Reshaping a nanobody against a Streptomyces ATP-binding protein

The starting design is a nanobody that lays all three of its binding loops against the strands and adjoining loops of an ATP-binding protein from Streptomyces. Every structure and outcome here is computed, and none comes from a binding measurement.

The target, possibly a single domain of the protein: MLVRNRRSANWSLEAAVWSPKKACSNVVRQLHDWGYREADQAAGDLTEALVRATVADGGRRVSLHLADQNRQALIVALSHRPGLAVADTAVLAELTSLGAVSCGTDTAEDGRRIWAVLDL

The starting nanobody: QVQLQESGGGLVQAGGSLRLSCAASGQTDDLVEMGWFRQAPGKEREFVALILLDLGMTYYADSVQGRFTISRDNAETTVYLQMNSLKPEDTAVYYCAASLLWVFDDAEKYDYWGQGTQVTVSS

Modelled complex:
């Protein structure tokens, strides 16, 4: 096996009304640090939508993950609200309209996940 | 190029367990995800499980949630599918797949496929 540099970042945020904007700033700054400067609007908009929906799930925290490889970004938000029985998929149409080339949602043991993939 | 080789399939009684392995070789450093799909006779190929290699996150089809576990070894070139509480409807050829892009359960977009390994669950 060959060891390669893989670029990823993660944040833990309170589930608060200011968290979507904070998350947007974090993701855009990280993409700039990785050398991507033309994705600010799309990455910011996707992150805000992901985190806003995740905050609405009602947990106390949001986990946010960002990964970069092969000129794509993956953004994942986790609500930390276990036992959420009702799948709310309304956000998926919004993510597509904001430029996600792929997106989805599922329920993990520790909460609901929402993810979006963006071409860089 | 990447080559995938599955192993561990076989015949097992209902309620039993099997562990499938998928060894990846070649230019594996650009892979972002690996997963398992299955195809029963006369049916379309369906998603079973995947793992995101960078993040370690796992995703499962509803039909296997809680019964199957996908994992990888420390070298991250071999992925496993632990299948517990097997049912006759789990009978299928199981395929390992790998991708250079995050495509999740979209089988048509996976870049590399193994030859498949037969799993047969008898009642």
């Amino acid at each position: 096996m060959l060891v390669r540099n893989r670029r990823s970042a993660n944040w833990s945020l309170e589930a608060a009304v200011w968290s979507p904007k904070k998350a947007c700033s974090n993701v855009v700054r990280q993409l700039h640090d990785w050398g991507y400067r033309e994705a600010d609007q799309a990455a910011g908009d996707l992150t805000e939508a992901l985190v806003r929906a995740t905050v609405a799930d009602g947990g106390r925290r949001v986990s946010l993950h960002l990964a970069d490889q092969n000129r794509q970004a993956l953004i994942v938000a986790l609500s930390h609200r276990p036992g959420l029985a009702v799948a709310d998929t309304a956000v998926l149409a919004e993510l597509t309209s904001l430029g996600a080339v792929s997106c989805g949602t599922d329920t993990a043991e520790d909460g609901r996940r929402i993810w979006a993939v963006l071409d860089l | 190029q990447v080559q995938l080789q599955e192993s561990g399939g076989g015949l097992v009684q209902a309620g039993g367990s099997l562990r499938l392995s998928c060894a990846a070789s070649g230019q594996t450093d650009d892979l972002v995800e690996m997963g398992w799909f299955r195809q029963a006779p006369g049916k379309e190929r369906e998603f079973v499980a995947l793992i995101l290699l960078d993040l370690g996150m796992t995703y499962y089809a509803d039909s296997v949630q809680g019964r199957f576990t996908i994992s990888r070894d420390n070298a991250e070139t071999t992925v496993y599918l632990q299948m517990n509480s097997l049912k006759p409807e789990d009978t299928a050829v199981y395929y390992c797949a790998a991708s250079l892009l995050w495509v999740f359960d979209d089988a048509e977009k996976y870049d590399y496929w193994g030859q498949g390994t037969q799993v047969t669950v008898s009642s």

Numbering runs sequentially along each chain, without an antibody scheme. In CDR1, D29, D30 and L31 form backbone hydrogen bonds with a patch made of target R6, Q69 and N70. In CDR2, D54 pairs with target R6, while L55, M57 and Y59 lie across the strands. CDR3 sets W102 against the target's stretch from A67 to L74, with F104 resting on target L74 and W115.

The first variant swaps V to T at position 32 and D to E at position 54, and is predicted to be strongly advantageous. T32 leans on target Q69 just as valine does. E54 gives up the salt bridge to target R6 but stays against that residue, and it also touches and hydrogen-bonds to target S8. Glutamate's extra methylene plausibly supplies the reach, though this variant cannot separate the swaps. Both enter the running best.

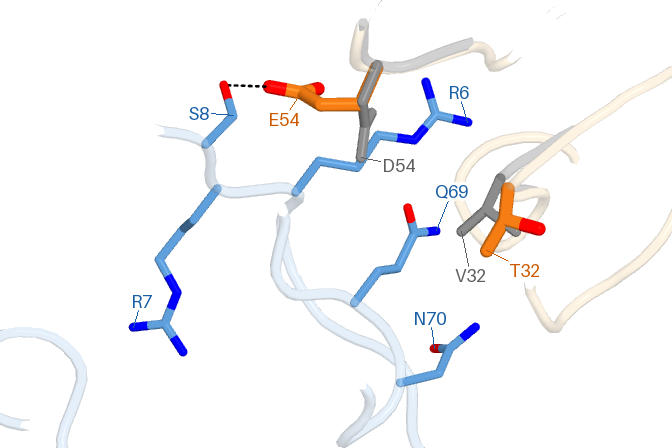
V to T at position 32 and D to E at position 54, with old side chains in gray, new ones in orange and target residues, including R6, S8 and Q69, in blue. Each close-up shows one of several predicted models, with close polar atoms joined by dashes; some don't hold up in repeat predictions, and the text doesn't count them.

Swapping D to F at position 29 and L to I at position 55 is predicted to be damaging. The backbone hydrogen bond at position 29 moves from target Q69 to R6. Isoleucine keeps leucine's contact with target A67 but loses H65, and neighboring E54 lets go of target S8. Branching closer to the backbone may fit this strand surface less well, but either swap could be responsible. Neither is kept.

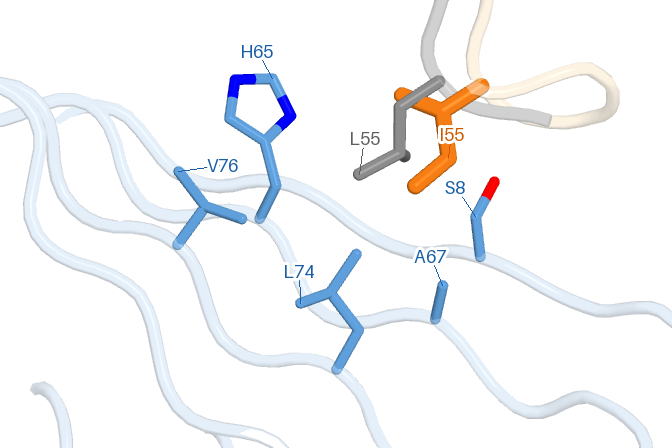
L to I at position 55, with target S8, H65 and A67.

Next come L to F at position 53 and Y to N at position 59, a pair predicted to be severely damaging. L53 only grazes target R6, whereas Y59 lies against target D106, R113 and W115. Neither replacement holds a steady contact. The nanobody shifts, gaining contacts elsewhere but losing backbone hydrogen bonds at its D29 and L31. Removing the broad tyrosine ring is a likely cause, and the running best stands.

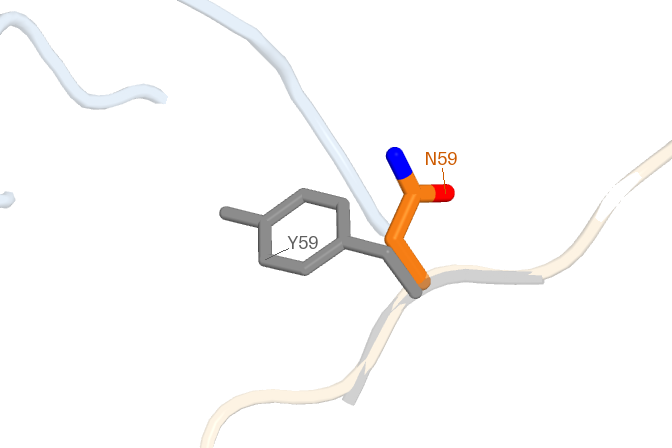
Y to N at position 59, with the old binder laid onto the new pose and no target residue near enough to draw.

A variant with E to D at position 54 and L to R at position 101 is predicted to be damaging. D54 trades target S8 for a salt bridge to R6 and a hydrogen bond to Q69. R101 stays against target Q72 and adds a salt bridge to target D119. However, the pose moves and CDR1 loses backbone hydrogen bonds. New charge pairs need not improve an interface as a whole, and these swaps are dropped.

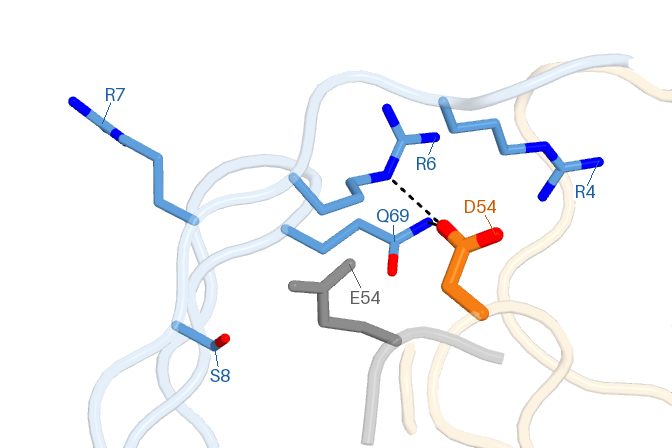
E to D at position 54, near target R6, S8 and Q69.

On its own, D to N at position 30 is predicted to be severely damaging. The backbone still bonds to target Q69 but no longer to N70. The binder's D29 and L31 also lose their bonds to target Q69, as does E54 to target S8. Asparagine is nearly the same size as aspartate, so the negative charge may help position this loop near the target's arginines. D30 stays.

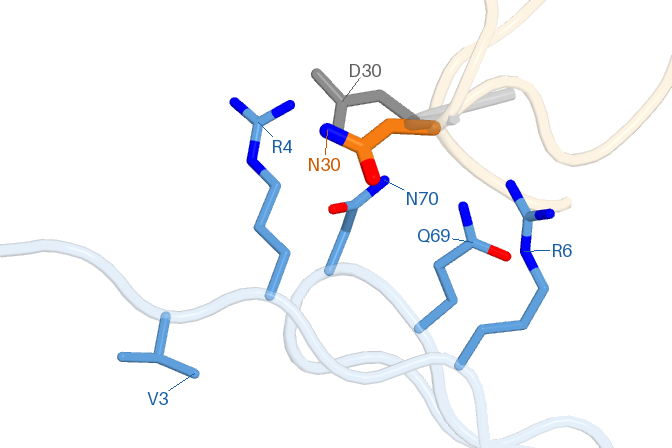
D to N at position 30, with target R4, R6, Q69 and N70.

Combining Y to G at position 59 with L to I at position 100 is predicted to be highly damaging. In the running best, Y59 covers target D106, R113 and W115, and L100 makes a backbone hydrogen bond to target N70. The variant cannot be placed reliably, so its contacts are unknown, and it is discarded. Glycine offers nothing in place of the ring, although the other swap may contribute.

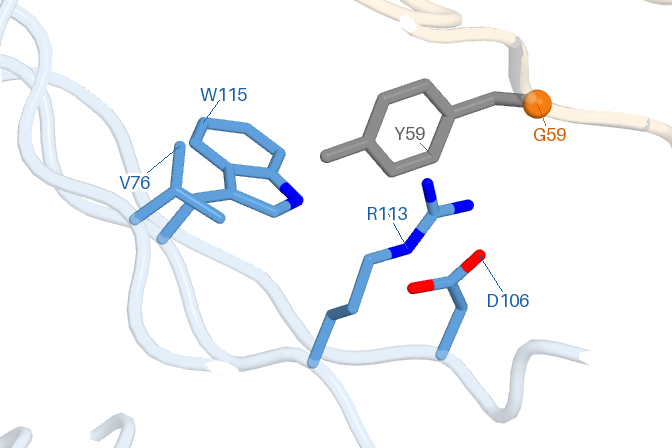
Y to G at position 59, laid onto the earlier design's pose beside target D106, R113 and W115.

The single swap D to Y at position 105 is predicted to be advantageous. Aspartate has no stable contact here, and tyrosine only brushes target W115, so the contacts do little to explain the gain. Removing a negative charge near target D106 might help. Y105 joins T32 and E54 in the running best.

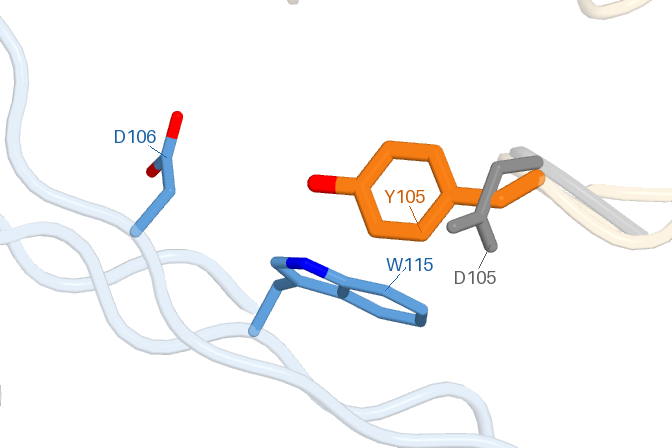
D to Y at position 105, with target D106 and W115.

Changing D to M at position 29 and L to N at position 31 is predicted to be severely damaging. Beforehand, both positions make backbone hydrogen bonds to target Q69, and D29 also bonds to target R6. Afterward, no dependable pose emerges. Side chains influence a loop's shape even when its backbone makes the contacts, which may matter here. Both swaps are left behind.

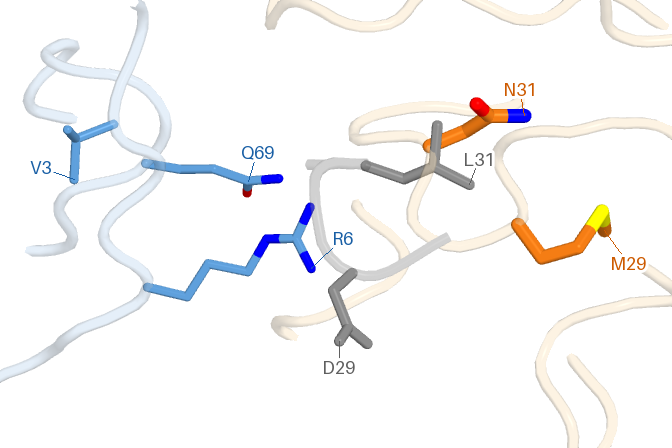
D to M at position 29 and L to N at position 31, with target V3, R6 and Q69.

Tried alone, E to D at position 54 is predicted to be damaging. Aspartate forms the salt bridge to target R6 and touches A67, but it loses target S8, and the binder's L31 loses its bond to target Q69. This comparison isolates position 54 and supports the idea that reaching S8 is worth more than the shorter acid's charge pair. E54 is retained.

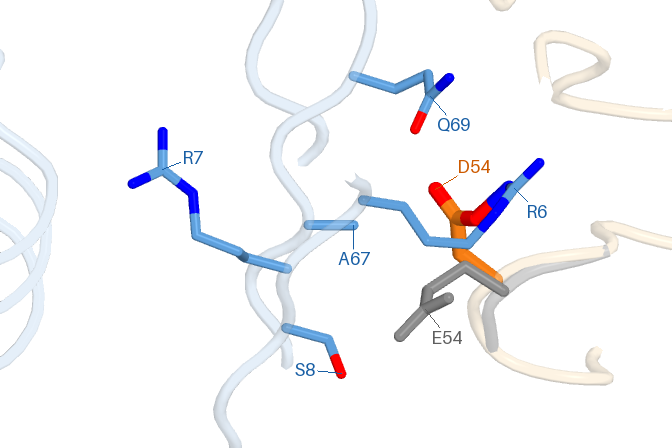
E to D at position 54, among target R6, S8, A67 and Q69.

Together, L to N at position 31 and F to Y at position 104 are predicted to be highly damaging. The running best has L31 bonded through its backbone to target Q69, and F104 against target L74 and W115. The variant has no trustworthy placement and is set aside. A hydroxyl may suit that nonpolar patch poorly, but N31 also appears in an earlier variant that cannot be placed, so tyrosine need not be the cause.

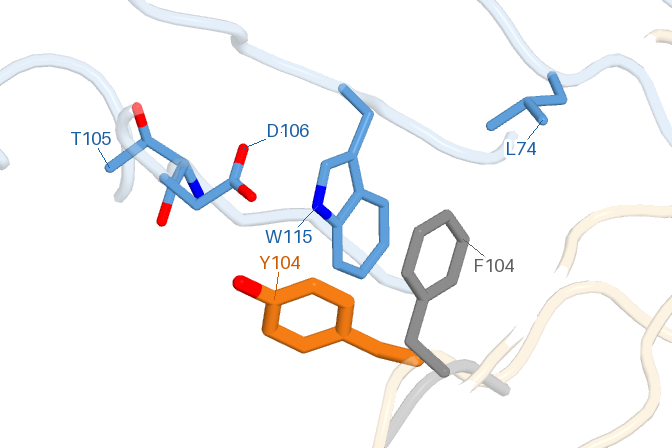
F to Y at position 104, laid onto the earlier design's pose near target L74 and W115.

The pairing of M to E at position 57 with W to Y at position 102 is predicted to be severely damaging. Methionine lies against target H65 and V76, while glutamate only hydrogen-bonds to H65. Tyrosine retains target Q72, L74 and V117 but gives up A67, D68, Q69 and A73, which the larger tryptophan reaches. Both swaps reduce close packing, the probable source of the loss, and neither carries forward.

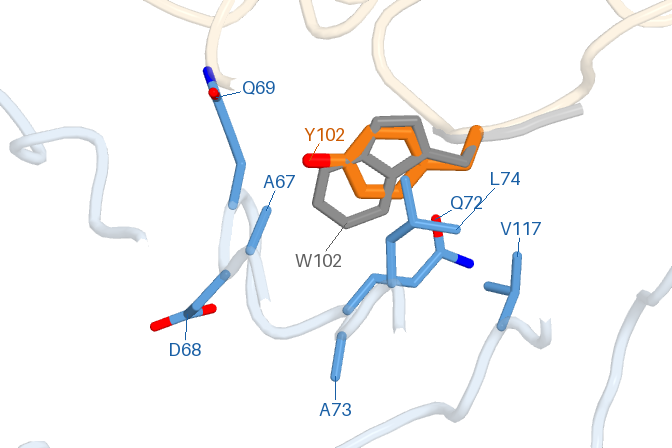
W to Y at position 102, with target A67, Q69, Q72, L74 and V117.

Swapping L to M at position 31 and L to M at position 52 is predicted to be very damaging. M31 loses the backbone bond to target Q69 and merely skims R6. M52 settles against target L74 and W115, where leucine hardly reaches L74. The nanobody shifts, its D29 loses its backbone bonds, and its E54 bonds to target H65 instead of S8. The added packing apparently cannot offset a disturbed CDR1, so both leucines stay.

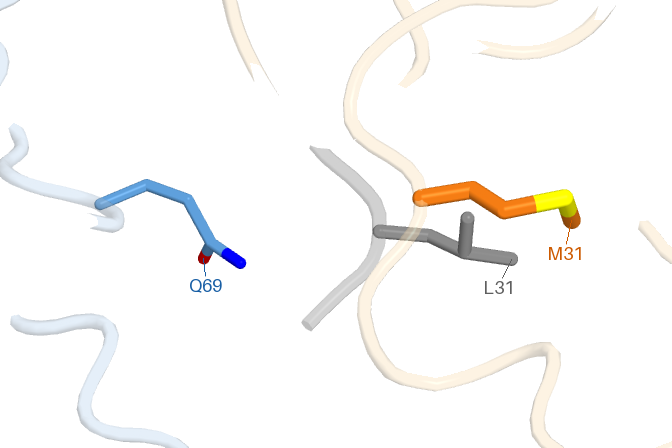
L to M at position 31, beside target Q69.

With T to N at position 28 and L to S at position 53, the change is predicted to be damaging. Both original residues lightly touch target R6, and S53 still does, while N28 has no lasting contact. The binder's D29 loses its backbone bond to target Q69, suggesting an indirect effect on the loop. The running best is unchanged.

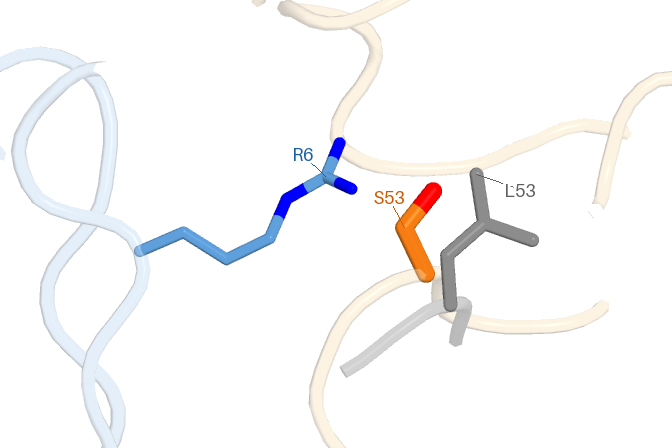
L to S at position 53, beside target R6.

A variant carrying L to N at position 52 and W to L at position 102 is predicted to be severely damaging. L52 has only a glancing contact with target L74, but W102 spreads from target A67 across to V117. No reliable pose is found, and the variant is dropped. Leucine probably cannot cover the tryptophan's footprint, though a polar residue at position 52 could also unsettle CDR2.

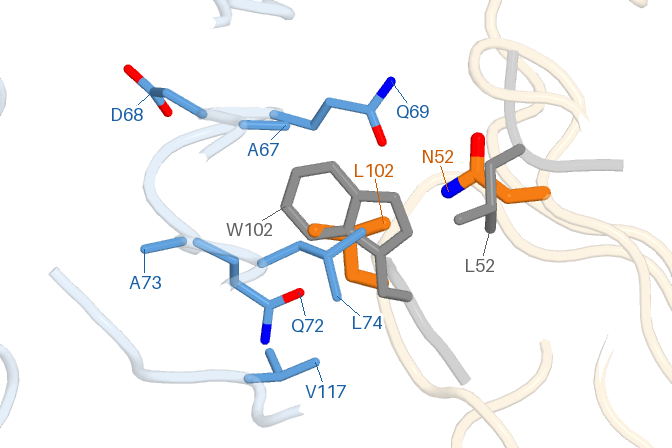
L to N at position 52 and W to L at position 102, with target A67, Q69, Q72 and L74.

By itself, M to S at position 57 is predicted to be highly damaging. Methionine rests on target H65 and V76, and with serine the nanobody has no convincing placement. This patch seems to need a long, nonpolar side chain, a reading that also fits the earlier glutamate variant. M57 remains.

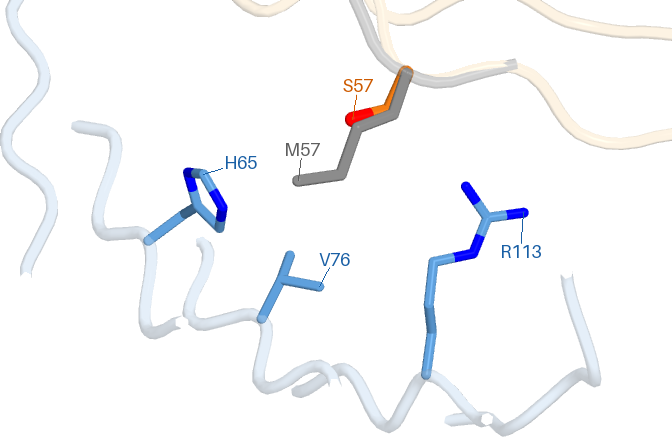
M to S at position 57, laid onto the earlier design's pose with target H65, V76 and R113.

Swapping D to F at position 29 and L to K at position 101 is predicted to be advantageous. F29 loses the backbone bond to target R6 and keeps the one to Q69, while settling against target R4 and R6. Arginine's flat charged group is often a good partner for an aromatic ring. K101 preserves the contact with target Q72. The binder's D30 gains a salt bridge to target R4, and its L53 gains a backbone bond to target R6. Both swaps are kept, but neither earns sole credit, especially as F29 also appears in an earlier damaging pair.

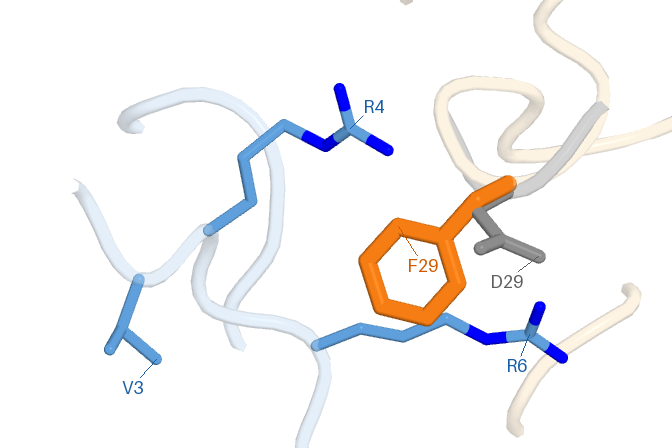
D to F at position 29, with target V3, R4 and R6.

That variant is the best design overall, carrying F29, T32, E54, K101 and Y105. Together these swaps are predicted to be strongly advantageous over the start, and the interface is modelled with confidence.

The final sequence: QVQLQESGGGLVQAGGSLRLSCAASGQTFDLTEMGWFRQAPGKEREFVALILLELGMTYYADSVQGRFTISRDNAETTVYLQMNSLKPEDTAVYYCAASLKWVFYDAEKYDYWGQGTQVTVSS

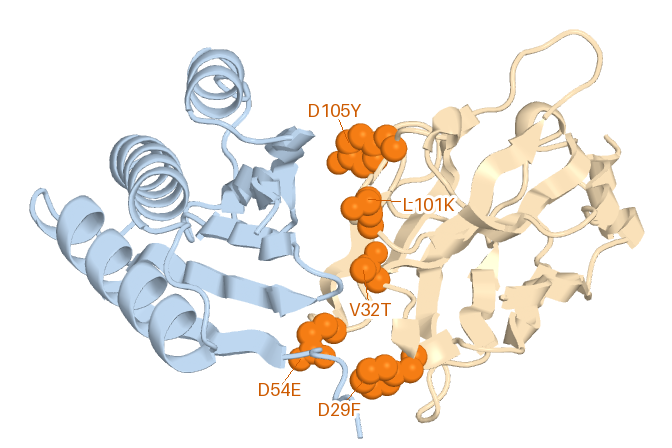
The whole final complex, with the target in pale blue, the binder in pale orange and side chains that differ from the start as orange spheres.

On the target's strands, the predictions favor large nonpolar and aromatic binder side chains: M57 over target H65 and V76, Y59 over target D106, R113 and W115, and W102 across the target's A67 to L74 stretch. The binder's L55 and F104 complete this surface. Of these positions, only 57 is tested alone.

Around target R4, R6 and S8, the predictions favor acids on the binder, with aspartate at position 30 and the longer glutamate at position 54. They also favor a CDR1 that retains L31 and its backbone bonds to target Q69 and N70. Tyrosine is preferred to aspartate at binder position 105, while F29, T32 and K101 have support only in combination. The changes to avoid are shrinking the large packing residues, neutralizing position 30, and gaining a salt bridge or extra packing at the cost of displacing CDR1.